Nanobody substitutions against a cytochrome b5 heme-binding domain-containing protein from Triparma laevis

Target sequence: MQLDTLVLGFGLMDWNRLKQSSKDLPQLRGTGLKNYTLEEVRNHKSLHDCWIVLRGVVYNVSAYLAYHPGGSRIIEKFAGEECTEEFDKYHQWVNIEGLVGVLKVGFIAKK

Starting nanobody sequence: QVQLVESGGGLVQAGGSLRLSCAASGITIDDYVMAWYRQDPGKQRALVARILTPRLKLYDDSVKGRFTISRDNAKNTVHLQMNSLKPEDTAVYYCNAVRYGGSQQYWGQGTQVTVSS

Structure prediction before any mutation:
């Protein structure tokens, strides 16, 4: 089936509502933000534990995956990877901080 | 062929409990965001509870503390434990599955819950 319609309950308004009502979407569980290596990030490639790195910031986007209009593409392109250049090719007009800023789990460690 | 089959609905007095079950076939629920919705006559379906990730469960404010959503991956089932039922909980309850990272969505046929005063 060709699917270019929104899945019920997973539109942008539903995502914004979730961000306002939830306390720990990145599932930090009280640990606070940490520094990570890219190798550590690469361990987080599953649908249930999906991390990406954008501009040195590490996000756990697992809670967002069902709301992403491109579907599985975020898994294939970005999961467990530094993805700044690839992200910018497809999302040039997206306010990423407004969309996923609440999903931060940390930062990429300096060399 | 994908099927979601709800069971466990029925008539119950206020203050009582029901446990709804959703048996899935044709999919492995591990790959899906599982949820329960309700539909009142003349209204659109409304979210009741959702397992968004294995560790993140979401509830409508009206059922928080009374309802618990859970999944049993080994049996490929999802449940809604409904405690302290109220007449306003009366509705048809639907099981819903949406694939993680995808746009495929499936619905069950629904099970009636009726709470008498």
């Amino acid at each position: 089936m060709q699917l270019d319609t929104l899945v019920l309950g997973f539109g942008l308004m539903d995502w914004n509502r979730l961000k306002q009502s939830s306390k720990d979407l990145p599932q930090l569980r009280g640990t606070g933000l940490k520094n990570y290596t890219l190798e550590e990030v690469r361990n987080h490639k599953s649908l249930h534990d999906c991390w990406i790195v954008l501009r040195g910031v590490v996000y756990n986007v697992s809670a967002y995956l069902a709301y992403h209009p491109g579907g599985s593409r975020i898994i294939e392109k970005f999961a467990g990877e530094e993805c700044t250049e690839e992200f910018d090719k497809y999302h040039q007009w997206v306010n990423i901080e407004g969309l996923v800023g609440v999903l931060k789990v940390g930062f990429i460690a300096k060399k | 062929q994908v099927q979601l089959v709800e069971s466990g609905g029925g008539l119950v007095q206020a203050g009582g409990s029901l446990r709804l079950s959703c048996a899935a076939s044709g999919i492995t629920i591990d790959d899906y965001v599982m949820a329960w919705y309700r539909q009142d006559p003349g209204k659109q379906r409304a979210l009741v509870a959702r397992i968004l990730t294995p560790r993140l469960k979401l509830y409508d404010d009206s059922v928080k503390g009374r309802f618990t959503i859970s999944r049993d991956n080994a049996k490929n089932t999802v449940h809604l434990q409904m405690n302290s039922l109220k007449p306003e909980d009366t509705a048809v309850y639907y099981c819903n599955a949406v694939r993680y990272g995808g746009s495929q969505q499936y619905w069950g046929q629904g099970t009636q819950v009726t709470v008498s005063s």

The target site combines hydrophobic side chains, including Val7, Phe10, Leu18 and Leu47, with polar ones such as Gln27, Arg29, His48 and Ser72. The starting nanobody meets it with all three binding loops, CDR1 to CDR3. All structures and binding effects here are computed, not measured.

Numbering runs sequentially along each chain, without an antibody scheme, and residues belong to the nanobody unless marked as the target's. Each candidate is compared with its parent, the best design so far.

1. What do Asp30Ser, Arg50Tyr and Tyr100Arg do together? Prediction: They are expected to impair binding, so the parent stays. In the parent, the Asp30 backbone hydrogen-bonds to target His48, Arg50 rests on target Phe10, and Tyr100 lies against target Leu47 and His48. The candidate cannot be placed reliably, and no single substitution can be blamed.

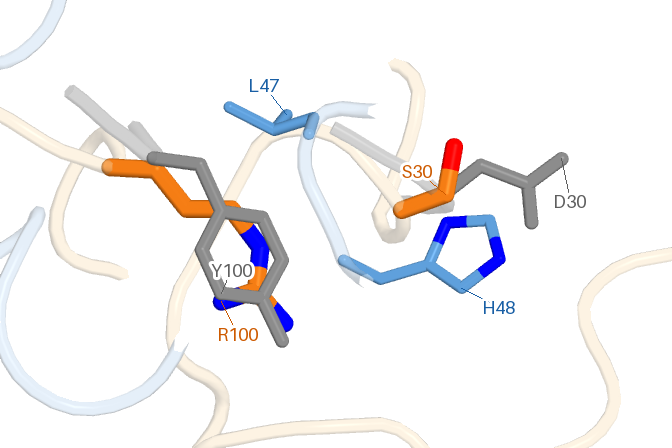
Tyr100Arg and Asp30Ser near target Leu47 and His48, with old side chains gray, new ones orange and target residues blue. These views use one predicted model apiece and draw its polar contacts as dashes; a bond that most other predictions lack is treated as absent in the text.

2. How do Val98Ala and Ser103Lys in CDR3 fare? Prediction: Modelled binding is about the same, and neither is kept. The smaller Ala98 retains target Phe10 but loses Val7, while Lys103 reaches target Gly70 and Gly71, where serine only grazed Val7. The nanobody shifts, bringing Tyr37 against target Leu8 but breaking the backbone hydrogen bond from Gly101 to target Ser72. Gains and losses may cancel.

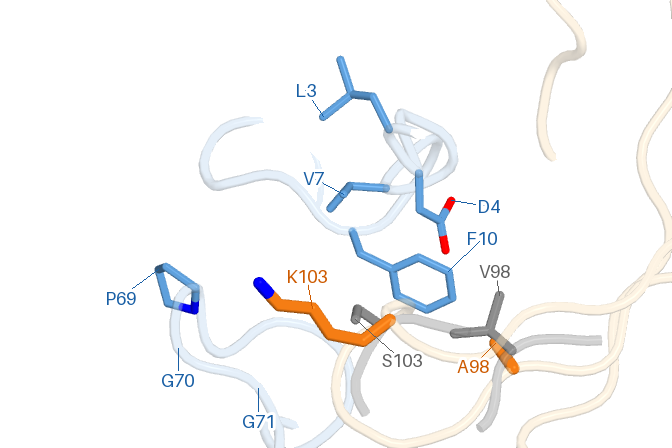
Ser103Lys and Val98Ala with target Val7, Phe10, Gly70 and Gly71.

3. What follows from Arg55Ser with Gly101Phe? Prediction: Little changes in computed binding, and the parent stands. Ser55 removes a positive charge near target Arg29 and hydrogen-bonds to target Gln27 and Arg29. Phe101 keeps a backbone bond to target Ser72 and adds ring contacts with target Leu47, Cys50, Leu65, Ile75 and Glu76. These contacts do not explain the lack of improvement.

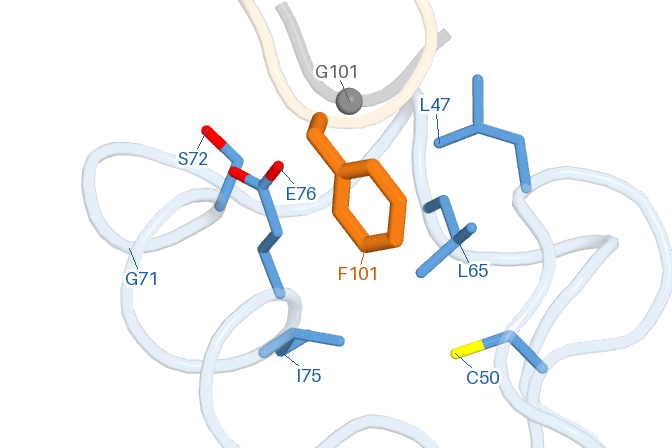
Gly101Phe among target Leu47, Cys50, Leu65, Ser72, Ile75 and Glu76.

4. Do Pro54Arg and Leu56Ile in CDR2 matter? Prediction: Binding is expected to stay about level, so both are dropped. Pro54 touched target His48, whereas arginine finds no stable partner. Ile56 settles against target Leu25 and Gln27, where leucine made only glancing contact. The shifted nanobody gains a salt bridge from Arg99 to target Glu76, perhaps offset by hydrogen bonds lost at Asp30 and Thr53.

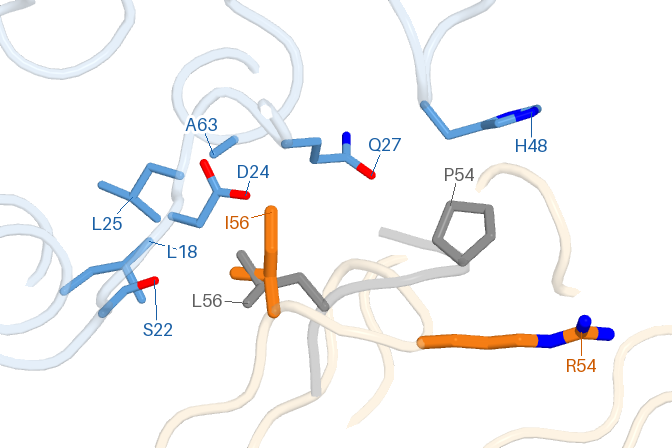
Leu56Ile and Pro54Arg with target Leu25, Gln27 and His48.

5. What about Leu56Met with Tyr100Phe? Prediction: This candidate is less likely to bind, by the model, and is discarded. Methionine replaces a leucine that skimmed target Leu25 and Ala63, and phenylalanine removes the hydroxyl from the ring beside target Leu47 and His48. No dependable bound structure emerges to show which matters.

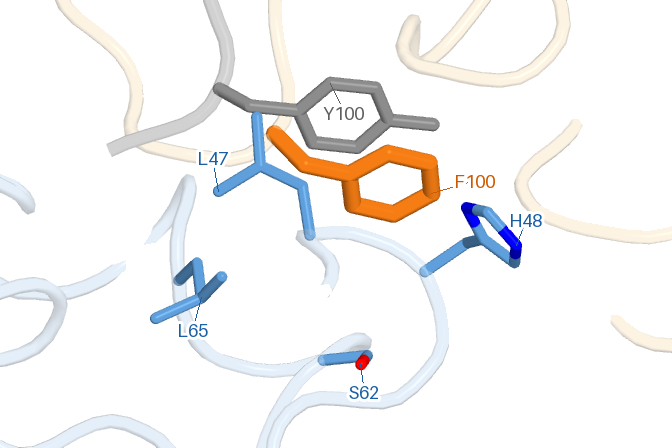
Tyr100Phe beside target Leu47, His48, Ser62 and Leu65.

6. What does Arg55Ser do alone? Prediction: It leaves modelled binding essentially unchanged and is not adopted. The like-charge pairing with target Arg29 disappears and Ser55 hydrogen-bonds to target Gln27, but Thr53 loses its own bond to that residue. One polar contact seems simply to replace another.

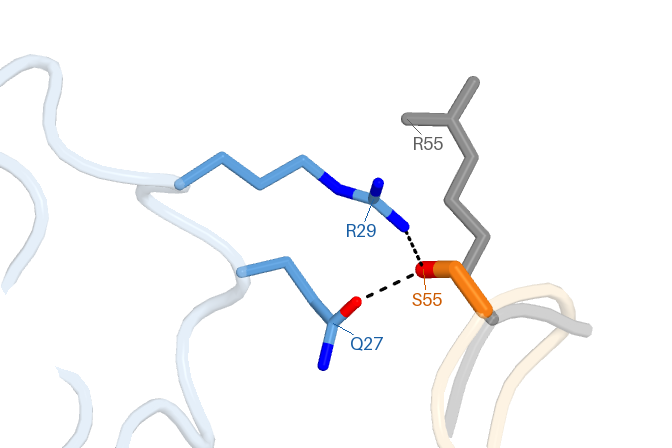
Arg55Ser beside target Gln27 and Arg29.

7. How does Arg50Ile in CDR2 fare? Prediction: It is predicted to impair binding, and Arg50 stays. Arginine's long side chain lies against target Phe10. A shorter, branched isoleucine may fail to reach that ring, although the candidate's placement is too uncertain to confirm this.

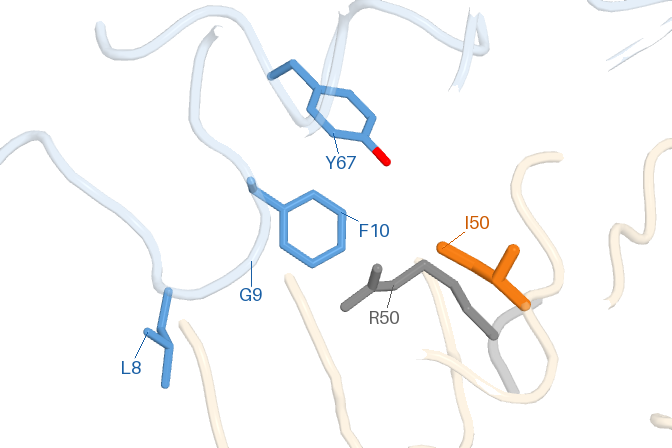
Arg50Ile with target Leu8, Gly9, Phe10 and Tyr67.

8. What comes of Leu58Ile with Tyr100Trp? Prediction: By the model, binding becomes less likely, so the parent remains. Leu58 touched target Leu18, and Tyr100 met target Leu47 and His48. Altered branching or a larger ring could spoil those fits, but there is no trustworthy complex to inspect.

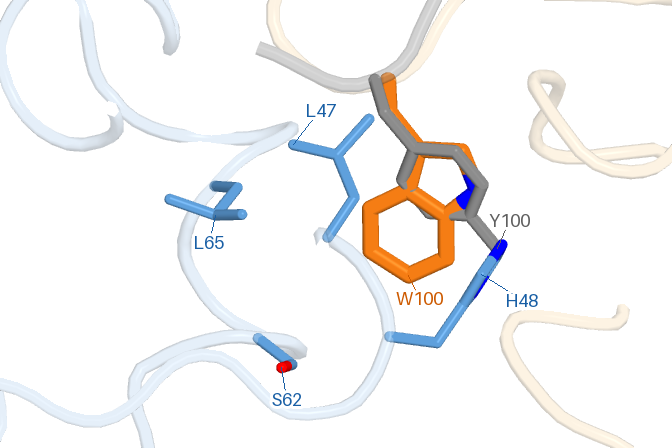
Tyr100Trp beside target Leu47, His48, Ser62 and Leu65.

9. What does Leu52Ile in CDR2 do? Prediction: It is predicted to improve binding, and this candidate becomes the parent. Leucine touched target Ala63, while isoleucine also reaches target Leu18 and Tyr67, suggesting that branching nearer the backbone suits this hydrophobic patch. As the nanobody shifts, Val33 meets target Ala66, Arg50 hydrogen-bonds to the target Gly9 backbone, and Arg99 forms a salt bridge with target Glu76. Leu58 leaves target Leu18, and Gly101 loses its bond to target Ser72.

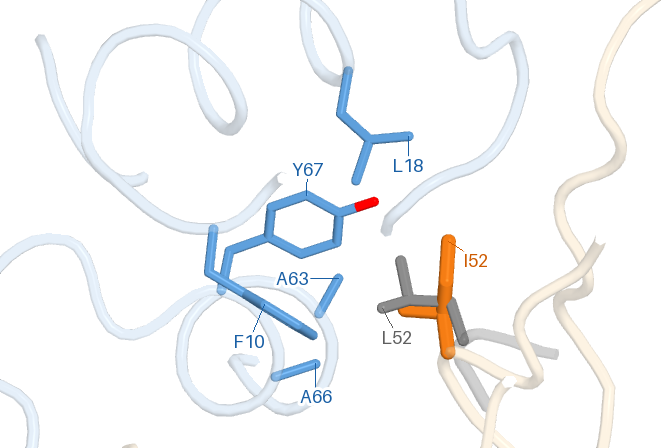
Leu52Ile among target Phe10, Leu18, Ala63, Ala66 and Tyr67.

10. How do Ile52Thr, Val98Ile and Gly101Ser combine? Prediction: They greatly impair modelled binding and are rejected. Threonine puts a hydroxyl where Ile52 met target Leu18, Ala63 and Tyr67. Ile98 adds bulk beside target Val7 and Phe10, and serine replaces a flexible glycine whose backbone bonded to target Leu65. Any of these could contribute, and the bound arrangement is unresolved.

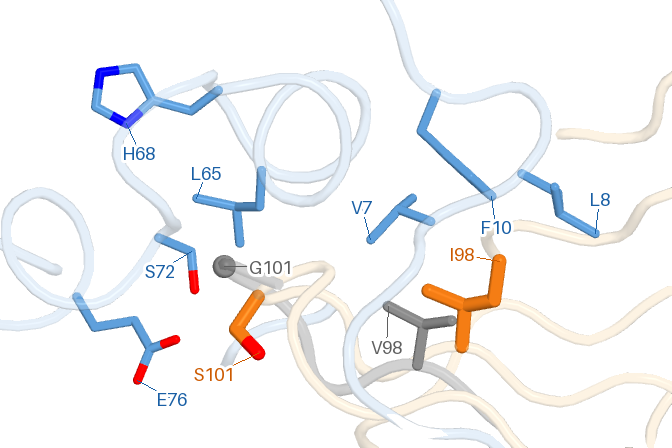
Gly101Ser and Val98Ile with target Val7, Phe10, Leu65 and Ser72.

11. What happens with Ile52Thr and Tyr100Arg? Prediction: The candidate is far less likely to bind, by the model, and the parent stays. Arginine replaces a ring lying against target Leu47, His48, Leu65 and Ala66, and no reliable placement results. Ile52Thr is shared with candidate 10, making lost hydrophobic contact a plausible cause, though it is never tested alone.

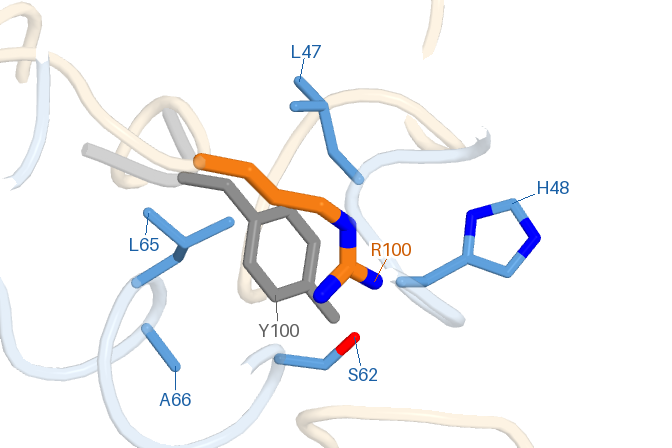
Tyr100Arg, overlaid on the parent's pose, near target Leu47, His48, Leu65 and Ala66.

12. What do Asp30Tyr and Pro54Thr bring? Prediction: The pair is expected to impair binding and is set aside. Tyr30 keeps the backbone bond to target His48, lies against target Leu47 and His48, and hydrogen-bonds to that leucine's backbone. Thr54 hydrogen-bonds to the histidine that proline merely touched. However, the nanobody moves, separating Asp31, Val33 and Arg50 from target Leu47, Ala66 and Gly9, respectively. Those losses may outweigh the gains.

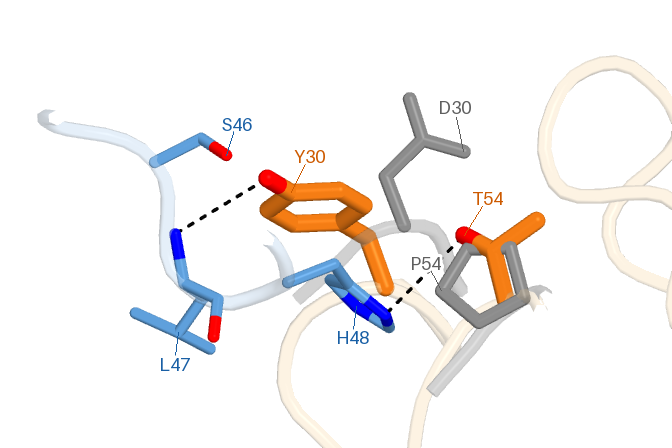
Asp30Tyr and Pro54Thr with target Ser46, Leu47 and His48.

13. What is the effect of Asp30Gly, Asp31Pro and Leu56Lys? Prediction: Computed binding is severely impaired, and none is kept. The original residues contacted target His48, Leu47 and Leu25, respectively. Glycine and proline could reshape CDR1, and charged lysine may suit target Leu25 poorly, but without a credible complex these remain conjectures.

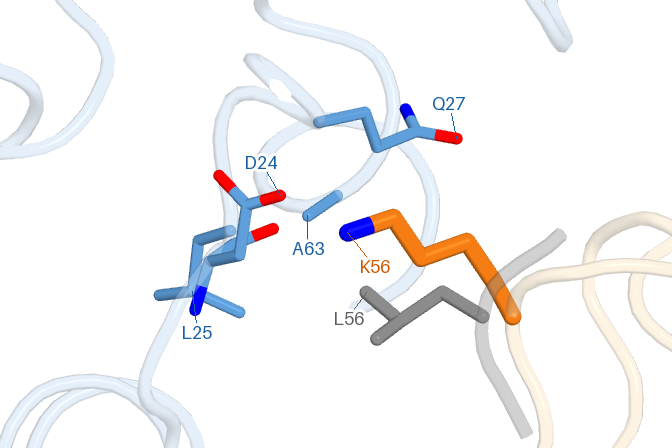
Leu56Lys, overlaid on the parent's pose, near target Asp24, Leu25 and Gln27.

14. How does Leu56Val fare? Prediction: It makes binding less likely, by the model, and the parent is retained. Leu56 rests on target Leu25. Valine is shorter but still hydrophobic, and with the candidate's position uncertain, the contacts do not explain the decline.

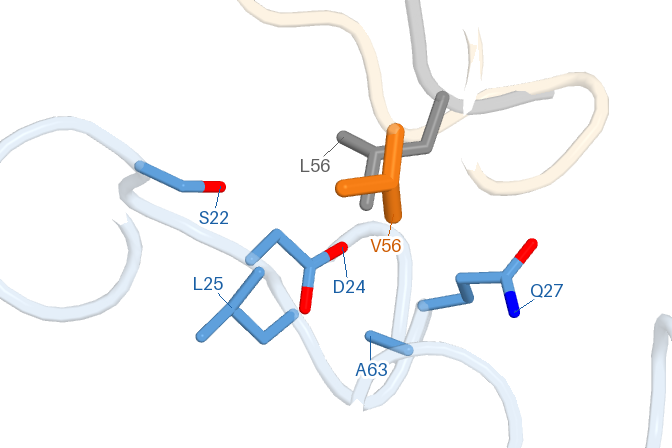
Leu56Val beside target Asp24, Leu25, Gln27 and Ala63.

15. What results from Asp30Thr, Leu56Val and Gly101Thr? Prediction: Together they are expected to improve binding, and all are carried forward. Thr30 rests against target His48 in place of the backbone bond, and Val56 keeps target Leu25. Thr101 trades a backbone bond to target Leu65 for contact with target Ser72 and Glu76, hydrogen-bonding to the latter. In the shifted complex, Arg55 forms a salt bridge with target Asp24 and Tyr100 bonds backbone to backbone with target Ala66, while Arg50 loses hydrogen bonds. Since Leu56Val alone was unfavorable, its companions apparently offset or alter its effect.

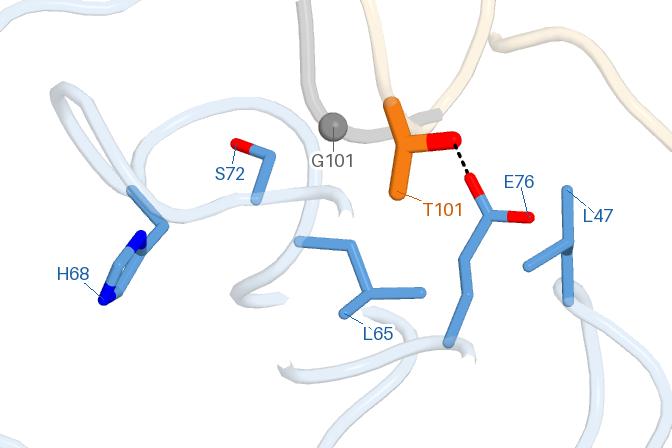
Gly101Thr among target Leu47, Leu65, Ser72 and Glu76.

16. What do Val98Phe and Tyr106Gly in CDR3 do? Prediction: They are predicted to impair binding sharply, so the parent stays. Phe98 keeps target Phe10 but exchanges target Val7 for Ala66, and Gly106 loses tyrosine's faint contact with target Gln2. The nanobody shifts, pulling Thr30 and Asp31 off target His48 and Leu47. The bulky ring may displace it, or glycine may loosen the loop.

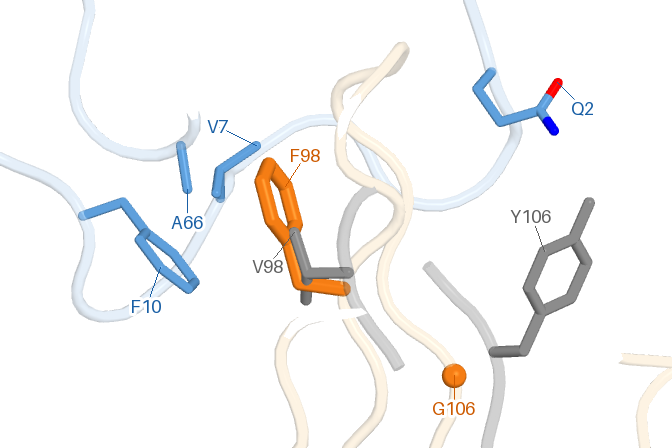
Val98Phe and Tyr106Gly with target Gln2, Val7, Phe10 and Ala66.

17. How do Tyr100Arg and Thr101Ala fare? Prediction: The candidate is more likely to bind, by the model, and both are kept. Like tyrosine, Arg100 lies against target Leu47, His48 and Leu65, presumably using its hydrocarbon stem, and keeps the backbone bond to target Ala66. Ala101 still touches target Ser72 and Glu76 without threonine's hydrogen bond. Leu58 regains target Leu18, while Thr53 loses contacts. These changes do not clearly explain the gain, and neither substitution can be credited alone.

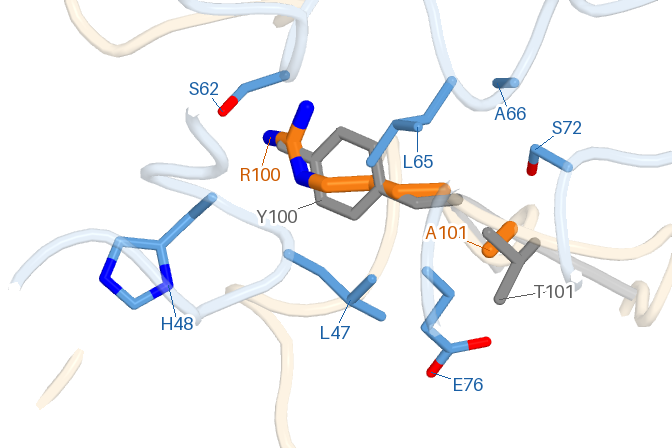
Tyr100Arg and Thr101Ala with target Leu47, His48, Leu65, Ala66, Ser72 and Glu76.

Candidate 17 is the best design overall, carrying Asp30Thr, Leu52Ile, Leu56Val, Tyr100Arg and Gly101Ala. By the model, it is far more likely to bind than the starting nanobody, and its interface is predicted with moderate confidence.

Final sequence: QVQLVESGGGLVQAGGSLRLSCAASGITITDYVMAWYRQDPGKQRALVARIITPRVKLYDDSVKGRFTISRDNAKNTVHLQMNSLKPEDTAVYYCNAVRRAGSQQYWGQGTQVTVSS

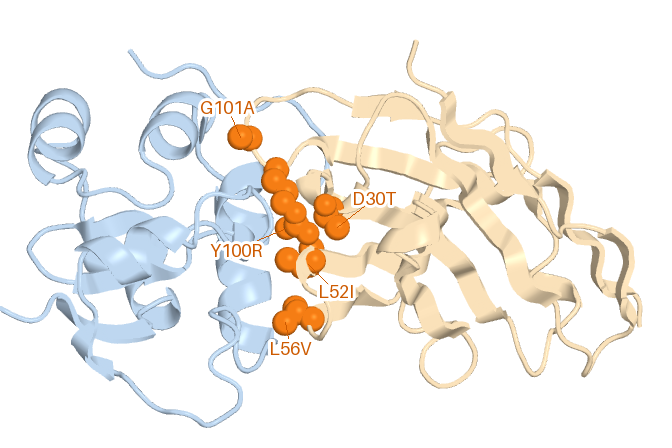
The whole final complex, with the target pale blue, the nanobody pale orange and side chains that differ from the start as orange spheres.

Against this target, the predictions favor a closely fitted hydrophobic center: Ile52 against target Leu18 and Ala63, the only gain traced to a single substitution, and Val33, a long Arg50 and a compact Val98 around target Phe10. Nearby, Val56 and Leu58 cover target Leu25 and Leu18, while Thr30 and Asp31 meet target His48 and Leu47. In CDR3, they favor Arg99 paired with target Glu76, arginine or tyrosine at 100 along target Leu47 and His48, and a small alanine or threonine at 101.

They disfavor isoleucine at 50 and, less certainly because these come only in combinations, threonine at 52, larger residues at 98, phenylalanine or tryptophan at 100, and glycine with proline at 30 and 31. Added contacts do not guarantee better predicted binding, and context matters: Val56 and Arg100 each appear in both favored and disfavored candidates.